Nanobody mutants against a Neisseria MoaD/ThiS family protein

The target is a MoaD/ThiS family protein from Neisseria.

Target sequence: MITILYFGVLKQQLNTEREEINWSGGTGSELLALLNSRGGEWAQYLNTQYIFRLVINKKISSWNDIIPDNAEVGFLPPVTGG

Starting nanobody, numbered sequentially along the chain: QVQLQESGGGLVQPGGSLRLSCAASGSSSRIIFEGWYRQAPGKQREQVATINFFGEAYYADSVKGRFTISRDNAKNTVYLQMNSLKPEDTAVYYCNAYFRSRGAELEASWGQGTQVTVSS

Co-folded model of the target and the binder:
């Protein structure tokens, strides 16, 4: 299980502030693919073009970094206007 | 590489049922999710149903309660049970798998498609 926190406009767009999901390890990109498989607003708003920063256990991280099990993951939305 | 082969399409009357199969073959990879998409003439391809590595299933609103996705890991096969079919379900159905390749990059594979036609 990992905890996901959605910040800023993502919280509003997904109507979700936090959730816990099944997880057995993997990269940030794999987590995005898992969430995108839900379709709808997840597939629409969670992709690497629009997500500015990935935070793993309060550390700014890259999409190729490993998210361990029991991690806290944050998604920061893209900066408005560039 | 993961290769996908669909089967089970055909012609069916409204209210009828079909079961689509998607057999996966090729080298072992970590599959993130698998699913079914469809494309009707003149329309964009849309997601129908997906099932992730943990067995959690997601459905388009238009098919909820009528379609069921399932996976048989022993056969490397994903199924789409389609019940209470409507003319609006007429489309080419494509299976898809999203997986991590040996180079750690995420890749997608698509089947060639299978036609489902619900009475004209």

All structures and binding effects described here are computed predictions, not measurements.

The first mutant, R30K+F54V+Y58E+Y98I, ranks far lower than the starting design, which remains the parent. In that binder, Arg30 forms a salt bridge with target Glu30, Phe54 lies against target Asn22, Trp23, Ser24 and Leu34, and Tyr58 and Tyr98 rest on target Arg38 and Ala33, respectively. Removing three aromatic rings may cost too much packing, but the mutant has no reliable bound structure to check.

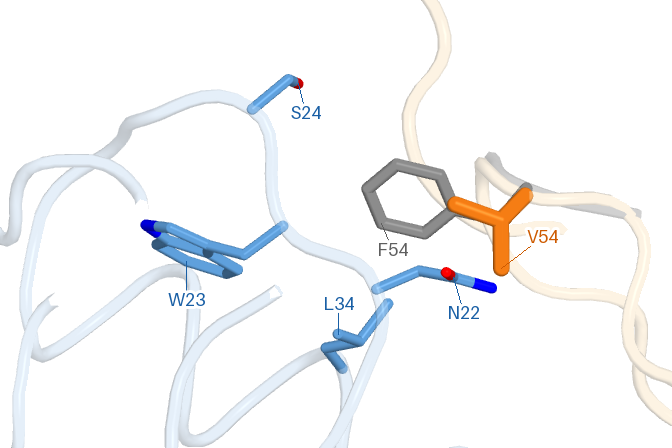
F54V laid onto the parent's pose near target Asn22, Trp23, Ser24 and Leu34, with the old side chain gray, the new one orange and target residues blue. Each close-up shows one of several predicted models, with close polar atoms joined by dashes; the description keeps to bonds found in a majority of the models.

R30H+Y58E+R100K+L106F is predicted to bind far worse and cannot be placed with confidence. It replaces both binder arginines that pair with target Glu30 and enlarges Leu106, which touches target Ser29 and Glu30. Like the first mutant, it also gives up the Tyr58 ring, a possible shared cause.

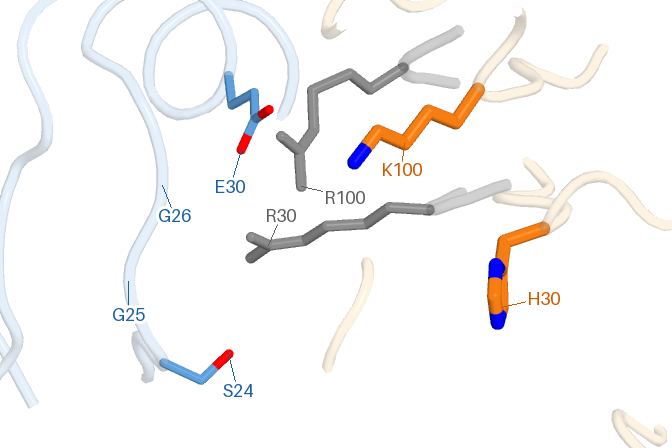
R30H and R100K laid onto the parent's pose near target Gly25 and Glu30.

F33Y ranks higher and becomes the parent. This CDR1 ring sits against Ala33 and Ser37 of the target helix both before and after the swap. The added hydroxyl shows no new hydrogen bond, so the contacts do not explain the gain.

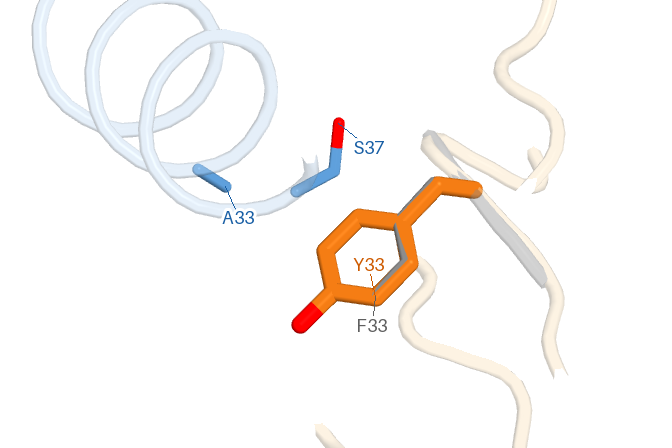
F33Y beside target Ala33 and Ser37.

F54Y+F99Y+R100V+A108S is computed to be favorable, and all four swaps carry forward. In CDR2, Tyr54 keeps the ring's packing against target Asn22, Trp23 and Leu34 and now hydrogen-bonds to the side chain and backbone of target Ser24. Tyrosine seems suited to this spot, where nonpolar surface meets a loop's polar groups.

In CDR3, Val100 still touches target Glu30 but cannot keep the salt bridge, while positions 99 and 108 have no lasting target contact before or after. Binder Arg30 also loses its hydrogen bond to the backbone of target Gly25, and binder Leu106 its contact with target Glu30. Tyr54 is a plausible source of the gain, though no mutant isolates it.

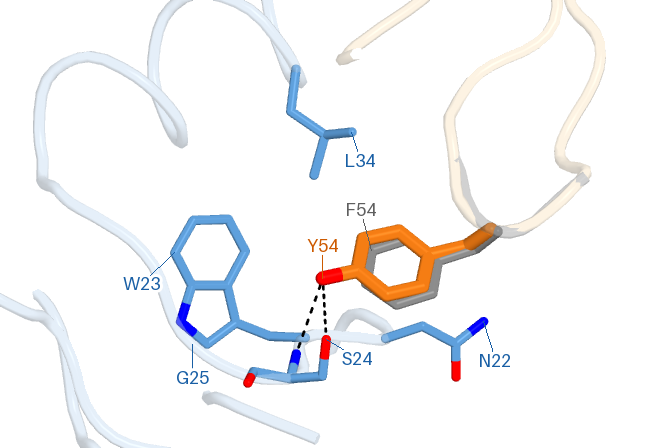
F54Y beside target Asn22, Trp23, Ser24 and Leu34.

R30L+N52Y+E56L+Y98F ranks far lower than the new parent. No dependable pose emerges, but the leucines cannot reproduce the salt bridge from binder Arg30 to target Glu30 or the hydrogen bond from binder Glu56 to target Asn22. A tyrosine may also crowd the place where the smaller Asn52 meets target Leu34.

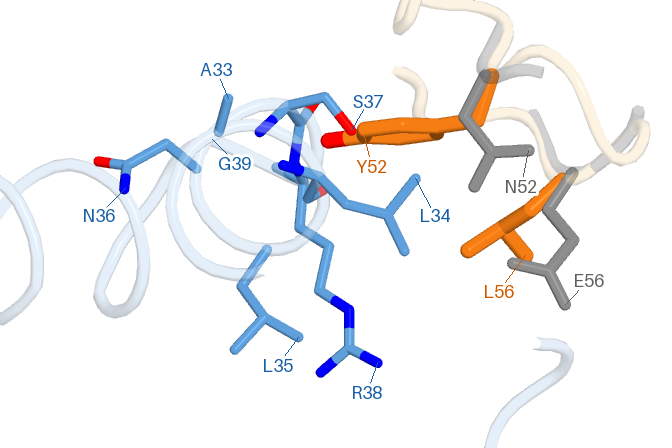
N52Y and E56L laid onto the parent's pose, with target Leu34, Ser37 and Arg38.

With R30Y+E56A+Y58G+L106V, predicted binding is far worse and the placement is uncertain. The swaps remove the groups that bond to target Glu30 and Asn22 and shorten the side chain next to target Ser29. Glycine also erases binder Tyr58, which in this parent both lies against target Arg38 and hydrogen-bonds to it. Any of these losses could contribute.

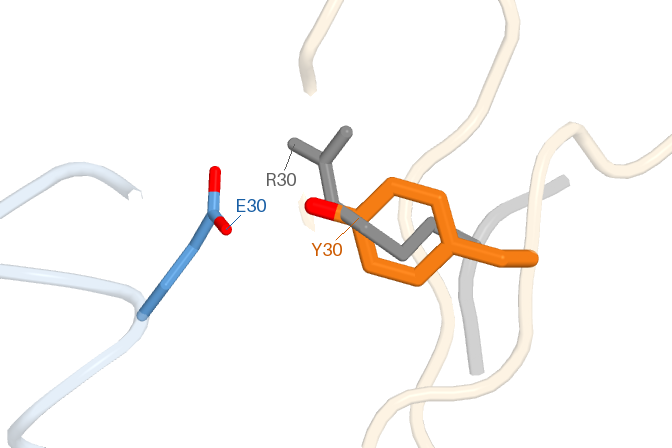
R30Y laid onto the parent's pose near target Glu30.

Y54R+Y98W+V100F+L106N is computed to be strongly unfavorable. The binder loses the Tyr54 ring at the target loop, takes on bulk beside target Ala33 and Glu30, and turns a nonpolar contact with target Ser29 into a polar side chain. These effects cannot be separated, and there is no trustworthy pose to inspect.

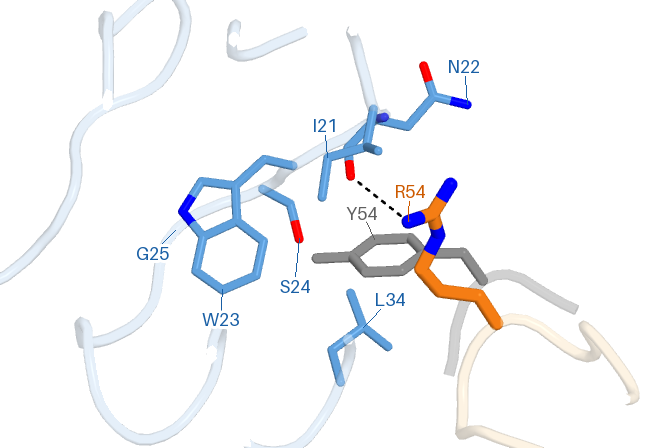
Y54R beside target Asn22, Trp23, Ser24 and Leu34.

Y98K+L106Y ranks far lower. Lys98 fails to hold the old tyrosine's contact with target Ala33, and binder position 106 now meets Ala33 instead of target Ser29. Binder Tyr33 and Tyr58 gain packing on target Asn36 and Ser37, respectively, but the hydrogen bonds from binder Glu56 to target Asn22 and binder Tyr58 to target Arg38 disappear. The CDR3 swaps appear to disturb the fit of CDR2.

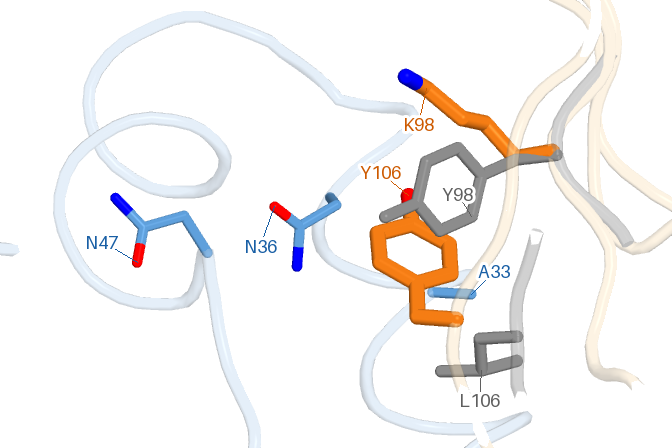
L106Y and Y98K near target Ala33, Asn36 and Asn47, with the parent laid onto the new pose.

N52D alone is predicted to bind far worse. Asp52 touches target Leu34 as the asparagine does, yet binder Glu56 and Tyr58 lose their hydrogen bonds to target Asn22 and Arg38. Since the size hardly changes, the likely problem is a negative charge beside a hydrophobic leucine, in a CDR that already carries Glu56.

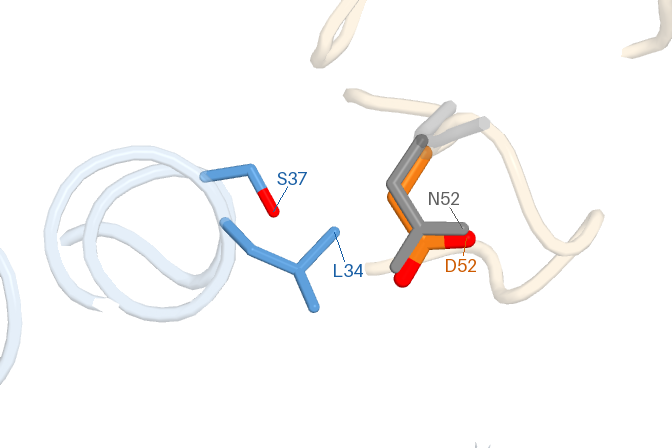
N52D beside target Leu34 and Ser37.

Y58R ranks far lower and yields no convincing complex. The parent's tyrosine offers target Arg38 a flat ring and a hydrogen-bonding hydroxyl. An arginine instead brings a second positive charge, which probably adds repulsion to the loss of the ring.

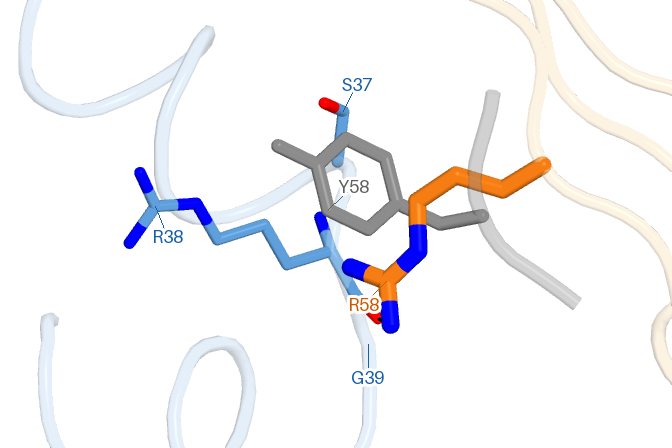
Y58R beside target Ser37, Arg38 and Gly39.

Y58N is also computed to be strongly unfavorable, with no settled pose. Asparagine is neutral and can hydrogen-bond, so repulsion cannot be the whole explanation at this position. Contact with target Arg38 seems to need tyrosine's reach and aromatic face, which the earlier glutamate and glycine also lack.

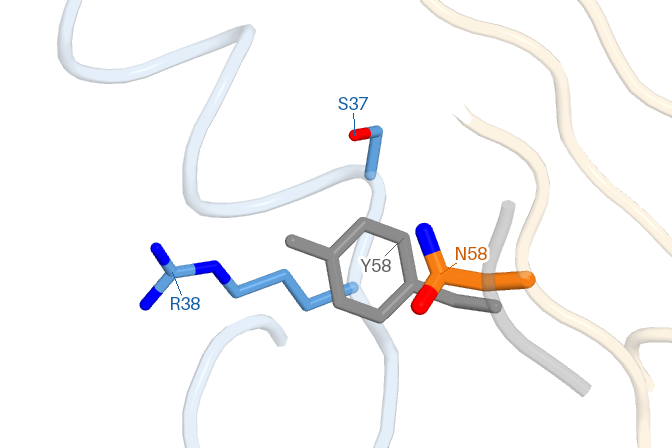
Y58N beside target Ser37 and Arg38.

R30L+F53L+Y54K+Y98M ranks far lower, and its binding mode is unresolved. Binder Phe53 only grazes target Ser24 in the parent. The more evident losses are the Arg30 salt bridge to target Glu30 and the Tyr54 ring and hydroxyl at the target loop, though no one swap can be blamed.

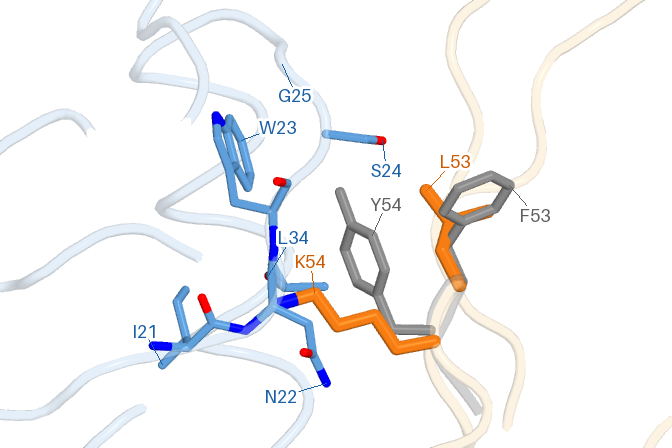
Y54K and F53L laid onto the parent's pose near target Asn22, Trp23, Ser24 and Leu34.

Y54R on its own is predicted to bind far worse. Arg54 still reaches target Asn22 and Leu34 and bonds to the Asn22 backbone, but the packing on target Trp23 and the hydrogen bonds to target Ser24 are gone. Elsewhere, binder Gln47, Glu56 and Tyr98 lose contacts with target Ser37, Asn22 and Ala33, respectively. New contacts from binder Tyr33, Asn52 and Phe53 to the target helix apparently do not compensate.

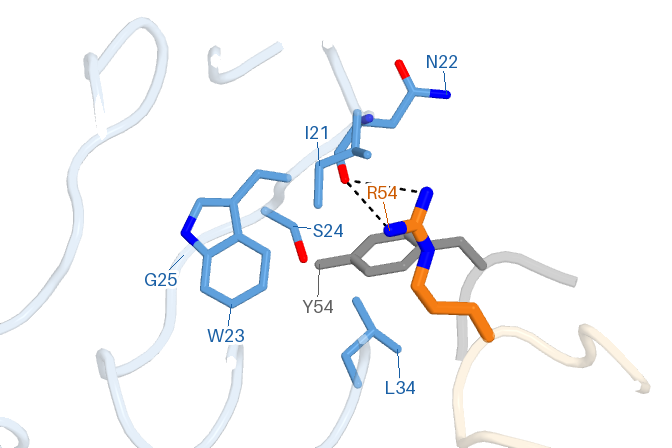
Y54R with target Asn22, Trp23, Ser24 and Leu34.

I32R+F53L ranks far lower and gives no reliable placement. Binder Ile32 nestles against Glu30, Ala33 and Leu34 of the target helix. A long, charged arginine probably fits this largely nonpolar patch poorly despite the nearby glutamate, although F53L may share the cost.

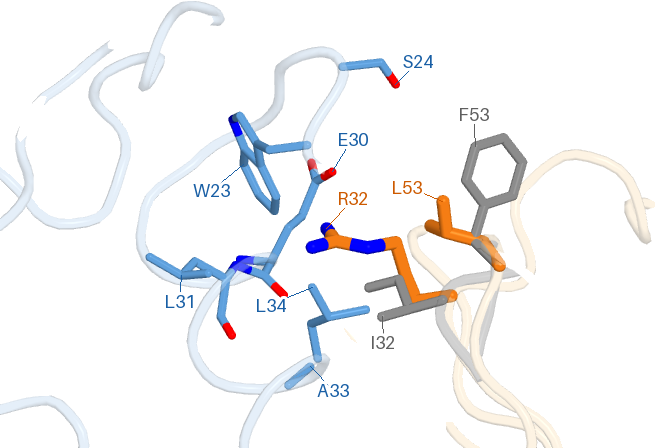
I32R and F53L laid onto the parent's pose near target Ser24, Glu30, Ala33 and Leu34.

S28F+Y98V is predicted to bind better and becomes the parent. Binder position 28 has no persistent target contact as either serine or phenylalanine, and Val98 only brushes target Ala33, where the tyrosine packs more fully. The contacts do not explain the gain or assign it to either swap, but they suggest that the ring at 98 is dispensable.

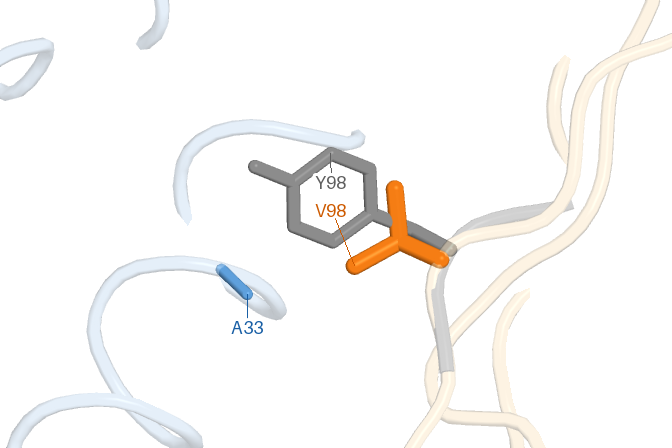
Y98V beside target Ala33.

N52D, made on this new parent, ranks lower and is dropped. Asp52 again keeps its contact with target Leu34, and binder Glu56 again loses its hydrogen bond to target Asn22. The bond from binder Tyr58 to target Arg38 survives this time, which may be why the penalty is smaller.

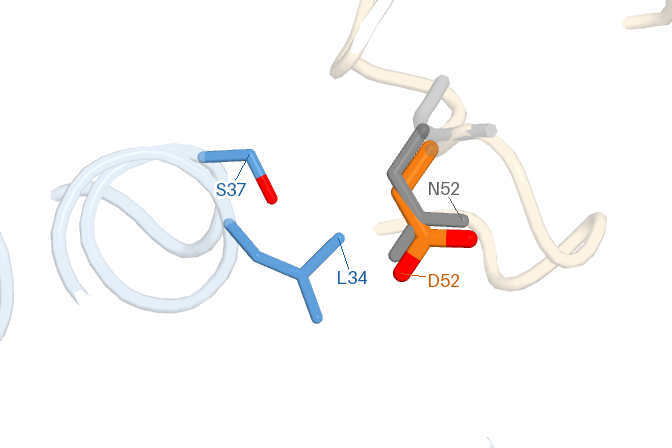
N52D with target Leu34 and Ser37.

The best design is S28F+F33Y+F54Y+Y98V+F99Y+R100V+A108S. It ranks far higher than the start, and its interface is predicted with confidence.

Final sequence: QVQLQESGGGLVQPGGSLRLSCAASGSFSRIIYEGWYRQAPGKQREQVATINFYGEAYYADSVKGRFTISRDNAKNTVYLQMNSLKPEDTAVYYCNAVYVSRGAELESSWGQGTQVTVSS

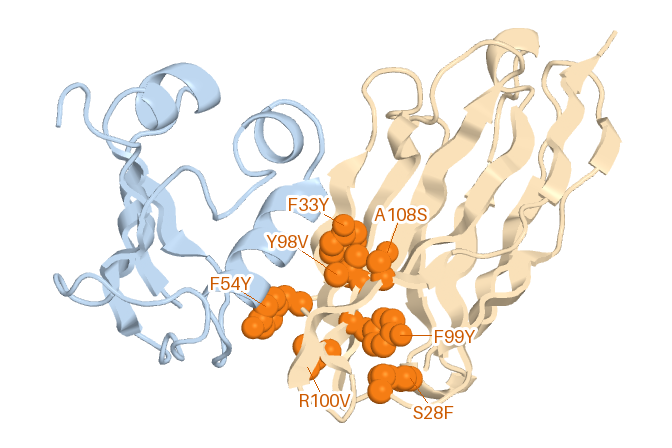
The final complex, with the target pale blue, the binder pale orange and side chains that differ from the start as orange spheres.

Against this target, the predictions favor a binder that covers both the Ser29 to Arg38 helix and the Asn22 to Ser24 loop. The clearest preferences are in binder CDR2: tyrosine at 54 to pack on the target loop and bond to its Ser24, tyrosine at 58 against target Arg38, and neutral asparagine at 52 beside target Leu34. In CDR1, tyrosine is preferred to phenylalanine at 33.

The favored interface also keeps nonpolar Ile32 on the target helix, Arg30 paired with target Glu30, Glu56 bonded to target Asn22, and framework Gln47 and Thr50 bonded to the backbone of target Ser37, though none of these is tested alone. In CDR3, modest nonpolar side chains at 98, 100 and 106 suffice. The predictions argue against aspartate at 52, arginine at 54 and loss of the ring at 58, and less directly against positive charge at 32 or 98.